# Designing a minibinder against ribonuclease 3

The target is ribonuclease 3 from Planctomycetota, a member of an enzyme family that cuts double-stranded RNA. The sequence used may be just one domain of the protein.

Target sequence: MILQTNSQTNPEKFIACQNIIGYSFKKMLLLEKALTHTSCRVENNFSNERLEFLGDAVLGMIISDYLYKTMPHYSEGELTNVKSVVVSQSTLAKVGMEAGLKEFLLVGRGLNDRDLFPKSLLANVFEALIAAIYIDGGIEAASEFTLRYLKKEIDLVCKNQHKKNYKSILQQYSQKEYGITPTYRLLQQIGPDHGKSFEIVVSIKGSEYGRGWGKSKKEAEQSAAKEALKILTPDSN

Our starting point is a helical minibinder of 75 residues: GAAEQRRIVRYLMGLLRQARRLVAQPSTPAIDGRARALIKRIRHEIVDYGPRLTYAVRKNLHKQLNAIARANQAR

The predicted pose of the binder on its target:
Amino acid sequence: MILQTNSQTNPEKFIACQNIIGYSFKKMLLLEKALTHTSCRVENNFSNERLEFLGDAVLGMIISDYLYKTMPHYSEGELTNVKSVVVSQSTLAKVGMEAGLKEFLLVGRGLNDRDLFPKSLLANVFEALIAAIYIDGGIEAASEFTLRYLKKEIDLVCKNQHKKNYKSILQQYSQKEYGITPTYRLLQQIGPDHGKSFEIVVSIKGSEYGRGWGKSKKEAEQSAAKEALKILTPDSN
Amino acid sequence: GAAEQRRIVRYLMGLLRQARRLVAQPSTPAIDGRARALIKRIRHEIVDYGPRLTYAVRKNLHKQLNAIARANQAR
């Protein structure tokens, strides 16, 4: 069996890439293909485009499965929202850049030129790597790789979604129980223009039920709503 | 003013005492149902009287009511 190697490709780069991604390939050609952009000279579909296609589906399944199992109280709409942000091109490009995958891409001379490296290439490579690992090592290996890099992003999106939920929860509660909508008012803002803090009060039926601080009016409103819910409802904890 | 708040608090504290007595009784469907209904009534009345109560008083009354509600739920 003859290994298809590019004699000009540095084998030490493939070893370094495996160390970064935390997976050692049985079929090194899968790794090479995942890292190869169509701007290189390509024969017999030896670029990452078909791996990217498969990787998109594998990524979606891994993230959906993870969210379903770990977020049992989320609605379908909330699960869909988290998934759509986590699997987005911008998220995958960010994670690929932070992981240092840019160094390992095999691109043609025009794309290797200084400032024109498209960030979409990093997102595509990340998906292609998921597919390559899936083919070589199965779904468990692909899941381990995927979640190692995306778990932090999932947590961040969920944290932001929780901030929005307090205002919504308070409005639904107030309308159901009292037939009224909570009202919010800015009490003060403090600090320099580039670092202001805002204090907001929320009222129900003309009475204050919470105050909150935030680095934006939206953040302060969520904090005020959270305080109001603590007062108005029994805490399950 | 302050006299009006004291009268409202005395009334609401009376309702809170009734709720505590219900929750202290042995749990039955009838007693639990009456406790839930009274707790809901008290919560609505604290909110309705809200403009005549200070923030500190409203917060304290809700704290007491929520403790009773948690005790009832634990049964």

The site lies near the target's C-terminus. It includes helical residues (Y173, E177, Y178 and K230 to L232), strand residues (I204 and S207 to G210) and loop residues (K205, T233 and P234). The binder faces it with helices 2 and 3.

All structures and binding outcomes here are computed, and none has been measured. Each step makes one or more swaps in the best binder so far, called the working design, and is compared with it.

## Step 1: R43K and Y55F

Binder R43, in helix 2, hydrogen-bonds to the backbone of target L232. Binder Y55, in helix 3, rests against target E208, Y209 and I231. Computed for R43K with Y55F: tighter binding to the target.

K43 forms a salt bridge with target E177 and touches Y178, while binder H44 shifts its hydrogen bond to the E177 backbone. F55 keeps the tyrosine's partners, so the hydroxyl seems dispensable. Either swap could account for the gain, and both enter the working design.

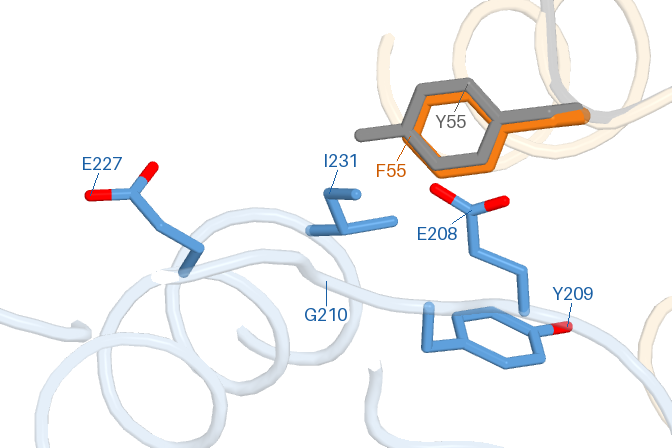
Y55F beside target E208, Y209 and I231, with the old side chain gray, the new one orange and target residues blue. Each close-up shows one of several predicted models, with close polar atoms joined by dashes; a bond that most other predictions lack is treated as absent in the text.

## Step 2: A30E and K43R

In binder helix 2, A30 has no lasting contact with the target, while K43 pairs with target E177 and touches Y178. The predicted verdict on A30E with K43R is essentially unchanged binding.

E30 also stays clear of the target, and R43 only grazes its surroundings. Losing the salt bridge has no evident cost in this combination. Neither swap is kept.

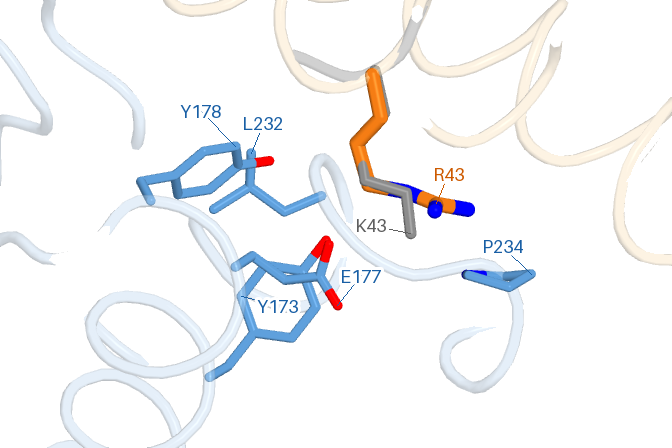
K43R near target Y173, E177, Y178, L232 and P234.

## Step 3: N66V

Binder N66, in helix 3, hydrogen-bonds to the backbone of target I231 and lies against T233 and P234. With N66V, predicted affinity falls sharply.

V66 touches only P234. Valine cannot hydrogen-bond through its side chain, so it probably leaves the target backbone at this helix end without a partner. N66 stays.

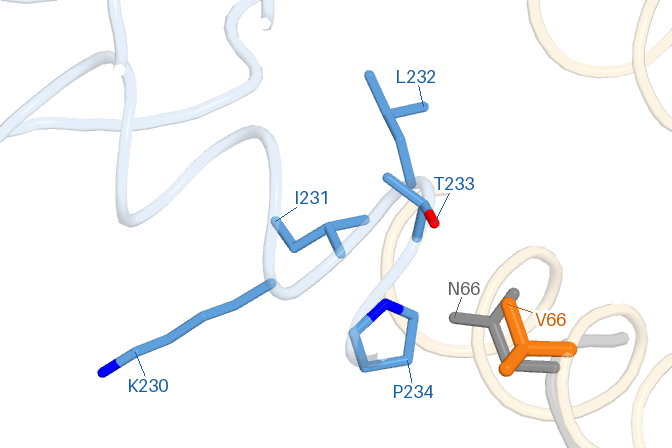
N66V beside target I231, T233 and P234.

## Step 4: H44T

Binder H44, in helix 2, bonds to the backbone of target E177 and leans on Y178. Given H44T, the variant is expected to roughly equal the working design in binding.

The shorter threonine hardly reaches either residue, which suggests that the histidine's contacts contribute little. The working design keeps H44.

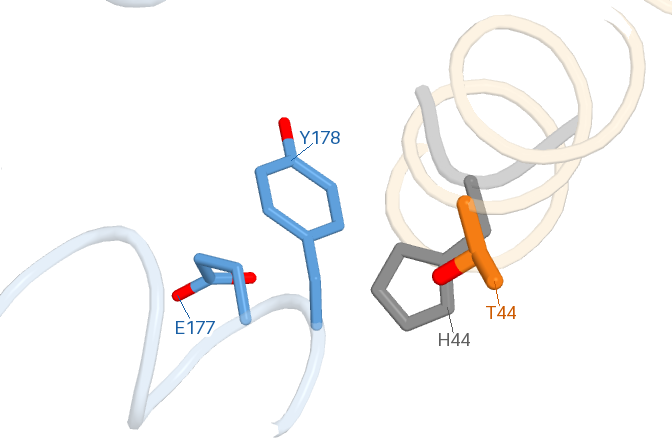
H44T beside target E177 and Y178.

## Step 5: A69E

Binder A69, in helix 3, touches target P234. Here's what A69E does in the prediction: it leaves affinity about where it was.

E69 still meets P234, and binder K43 loses touch with target Y178. A proline offers the new charge nothing to pair with, which may be why nothing is gained. The swap is dropped.

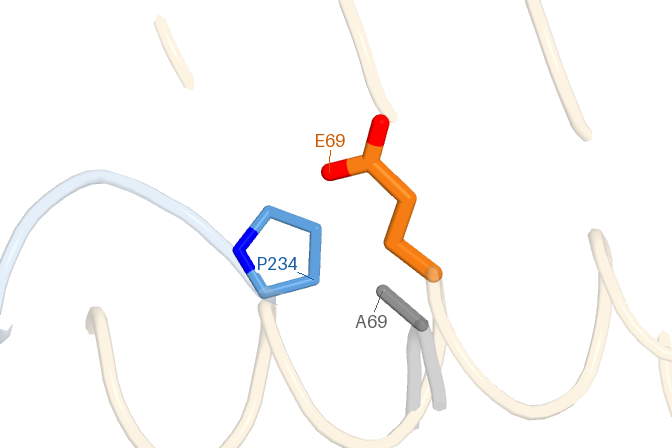
A69E beside target P234.

## Step 6: D48E

Binder D48, in helix 2, makes a salt bridge with target K205. Computed for D48E: virtually unaltered binding.

E48 preserves the bridge and also lies against the lysine. The flexible K205 can apparently accommodate either length of acid. D48 remains.

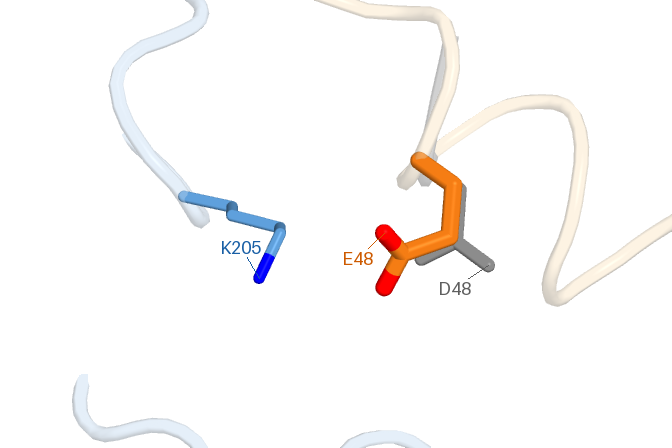
D48E beside target K205.

## Step 7: A69I

We return to binder A69 and its contact with target P234. The predicted verdict on A69I is improved binding.

I69 has the same partner, while binder K43 and H44 both slip off target Y178. The contacts alone do not explain the gain, though a larger nonpolar side chain plausibly covers the proline ring better than alanine or glutamate. I69 joins the working design.

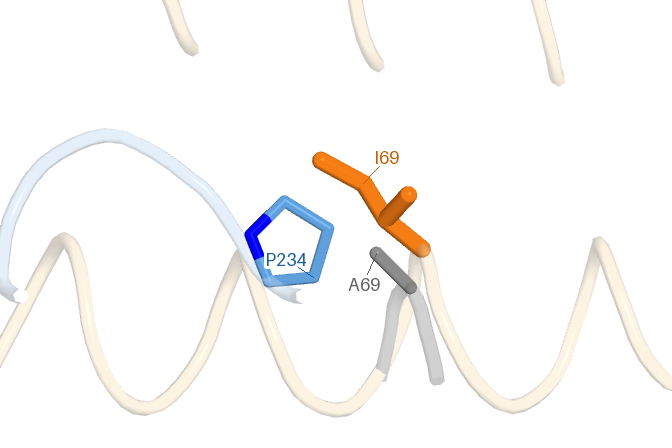
A69I beside target P234.

## Step 8: D48Q and N66I

Binder D48 pairs with target K205, and binder N66 bonds to the backbone of target I231 while touching T233 and P234. When D48Q and N66I are made together, modelled affinity falls.

Q48 trades the salt bridge for a hydrogen bond. I66 keeps the packing but loses the backbone bond. Binder H44 also loses its bond to target E177, and binder I69 leaves P234. Step 3 makes position 66 a suspect, but the two effects cannot be separated. Both swaps are discarded.

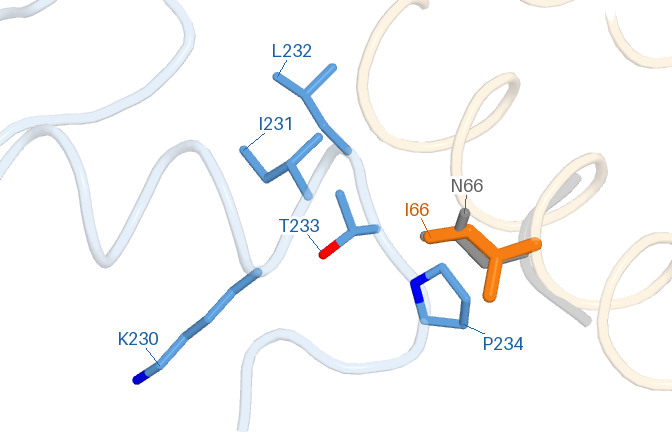
N66I beside target I231, T233 and P234.

## Step 9: K43W

Binder K43 now contacts the target through its salt bridge with E177. Given K43W, the variant is expected to fall far short of the working design in binding.

W43 settles against target Y173, Y178 and L232, and binder H44 regains Y178. The added packing apparently cannot make up for placing a bulky, uncharged ring beside the glutamate. K43 stays.

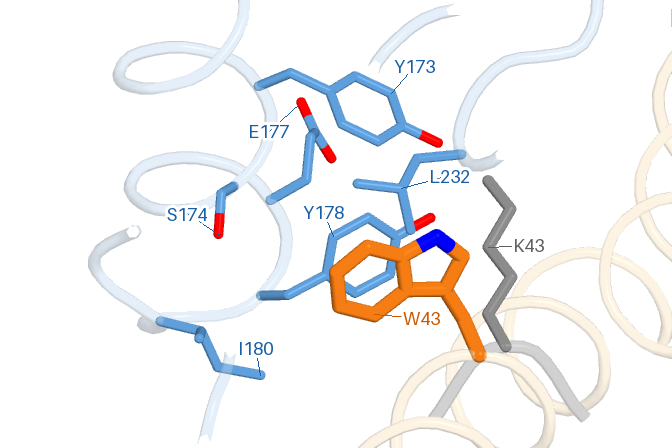
K43W among target Y173, E177, Y178 and L232.

## Step 10: K43L

The same binder lysine, paired with target E177, now becomes leucine. Here's what K43L does: it lowers predicted affinity.

L43 makes only glancing contact. Binder H44 regains target Y178, but binder H62 loses target L232. Both nonpolar replacements fare worse, so position 43 probably benefits from positive charge. The swap is not kept.

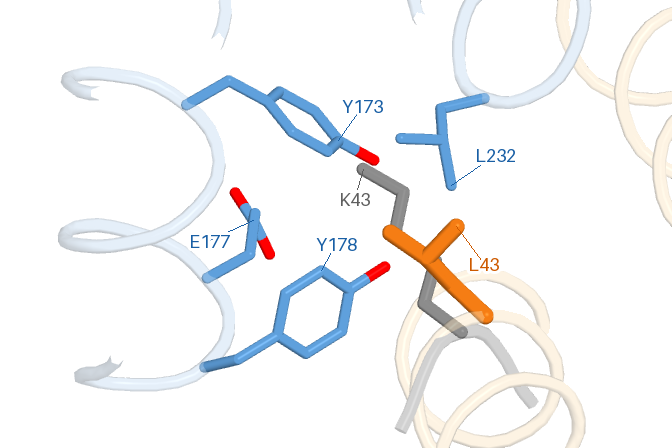
K43L near target Y173, E177, Y178 and L232.

## Step 11: V47M

Binder V47, in helix 2, sits against target Y178 and K205. Computed for V47M: stronger binding.

M47 keeps both partners and reaches target I204 and Y209, while binder H44 touches Y178 again. The long, flexible, nonpolar chain likely fills space between the target's helix and strands that valine leaves open. M47 is carried forward.

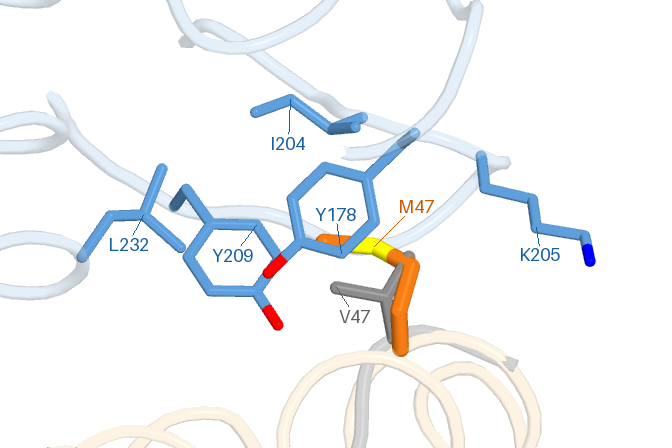
V47M among target Y178, I204, K205 and Y209.

## Step 12: M47R

Binder M47 nestles among target Y178, I204, K205 and Y209. The predicted verdict on M47R is greatly reduced binding.

The variant cannot be placed reliably on the target, so its contacts are unknown. Length alone seems insufficient: arginine would bring a positive charge into a largely nonpolar patch next to K205. M47 stays.

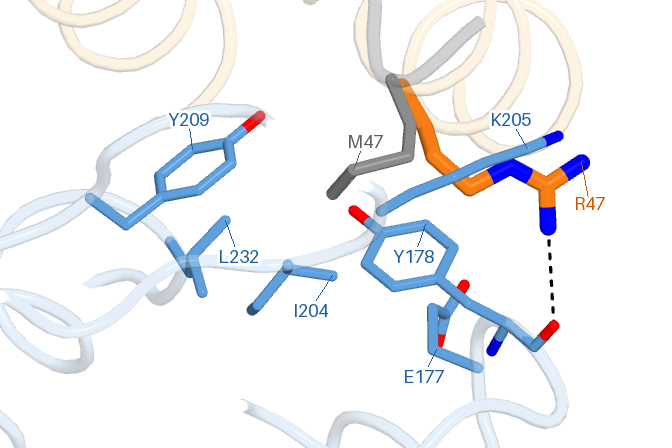
M47R with target Y178, I204, K205 and Y209.

## Step 13: R70M

Binder R70, in helix 3, lies against target P234 and hydrogen-bonds to its backbone. With R70M, predicted affinity holds about steady.

M70 keeps the packing without the bond, suggesting that this peripheral bond is worth little. The working design retains R70.

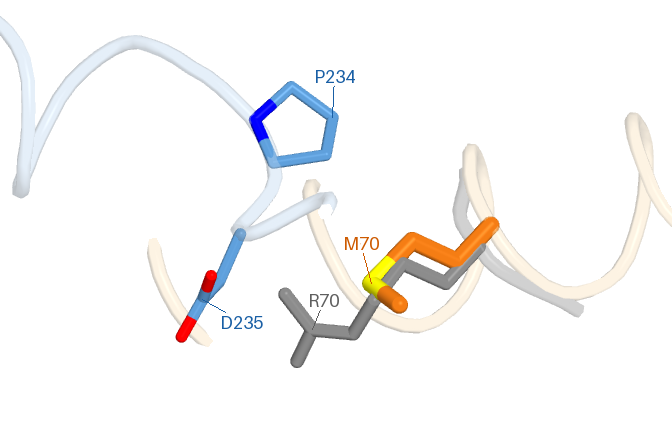
R70M beside target P234 and D235.

## Step 14: K43R

This time the swap at binder K43, the partner of target E177, is made alone. Given K43R, the variant is expected to bind about as well as the working design.

R43 maintains the salt bridge and rests on target E177 and Y178. Together with step 2, this suggests that positive charge here matters more than one exact geometry. K43 remains.

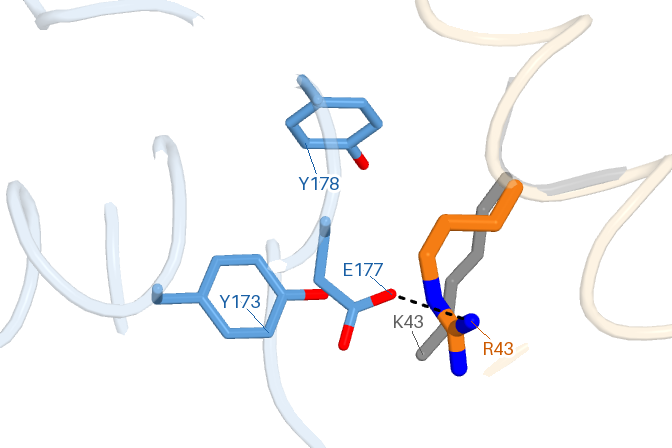
K43R beside target Y173, E177 and Y178.

## Step 15: R58F

Binder R58, in helix 3, lies along target S207 and Y209 and hydrogen-bonds to the E208 backbone. Here's what R58F does: it cuts predicted affinity steeply.

No trustworthy bound arrangement emerges. A rigid phenyl ring cannot supply the backbone bond and may fit poorly against the strand. R58 stays.

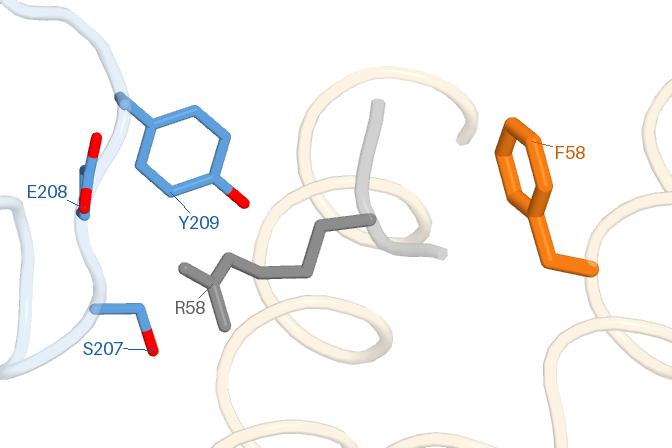
R58F near target S207, E208 and Y209, with the variant laid onto the earlier design's pose.

## Step 16: N66D

Binder N66 now bonds to the backbone of target I231 and T233 and touches P234. Computed for N66D: weaker binding.

D66 bonds to target T233 and S236 but not I231. Binder Q73 gains a bond to the S236 backbone and K43 packs against target E177, while binder I69 loses its contact with P234 and R70 its bond there. Like valine and isoleucine, aspartate lacks a side-chain donor for a backbone carbonyl, which is probably what asparagine provides. N66 is retained.

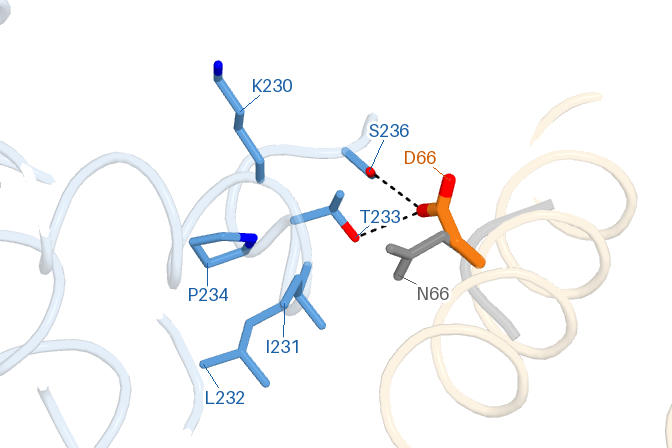
N66D beside target I231, T233, P234 and S236.

## Step 17: R58Q

We revisit binder R58, which spans target S207, E208 and Y209. The predicted verdict on R58Q is reduced binding.

Q58 keeps the E208 backbone bond, touches Y209 and hydrogen-bonds to S207. The backbone bond is thus apparently not enough, and arginine's reach or its charge near E208 may also count. The swap is dropped.

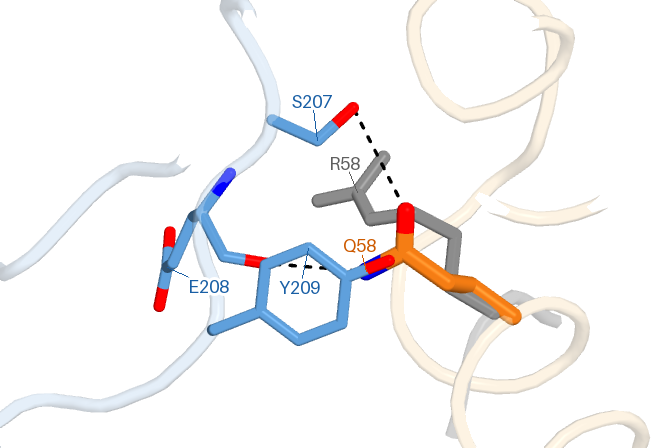
R58Q beside target S207, E208 and Y209.

## Step 18: H62W

Binder H62, in helix 3, hydrogen-bonds to target Y209 and fits against Y209, I231 and L232. With H62W, modelled affinity drops.

W62 keeps all these contacts, but binder R58 comes away from Y209. The larger ring may crowd its neighbor, although the contacts do not settle the cause. H62 stays.

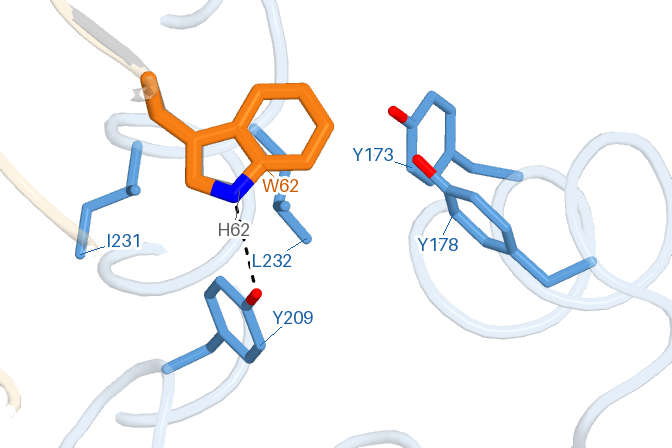
H62W among target Y209, I231 and L232.

## The final design

The best design overall comes from step 11 and carries R43K, V47M, Y55F and A69I. It is predicted to bind far better than the start, and its interface is modelled with confidence.

Final sequence: GAAEQRRIVRYLMGLLRQARRLVAQPSTPAIDGRARALIKRIKHEIMDYGPRLTFAVRKNLHKQLNAIIRANQAR

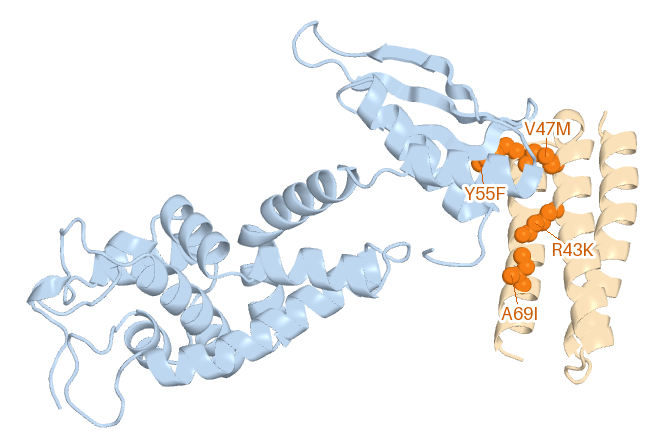
The whole final complex, with the target pale blue, the binder pale orange and side chains that differ from the start as orange spheres.

## What this target wants

On binder helix 2, the predictions favor lysine or arginine at 43, near target E177, and methionine at 47, reaching target Y178, I204 and Y209. Either acid at 48 suits target K205.

On helix 3, they favor arginine at 58 along the target strand, histidine at 62 against target Y209, and asparagine at 66 to bond with the backbone around target I231. Isoleucine at 69 suits target P234. Phenylalanine at 55 fits against target Y209 and I231, though its effect is never tested alone. Binder positions 44 and 70 tolerate the swaps tried.

The predictions argue against nonpolar residues at 43, arginine at 47, phenylalanine or glutamine at 58, tryptophan at 62, and side chains at 66 that cannot donate a hydrogen bond. They reward added nonpolar bulk at 47 and 69, but not where it displaces the polar side chains at 43, 58, 62 or 66.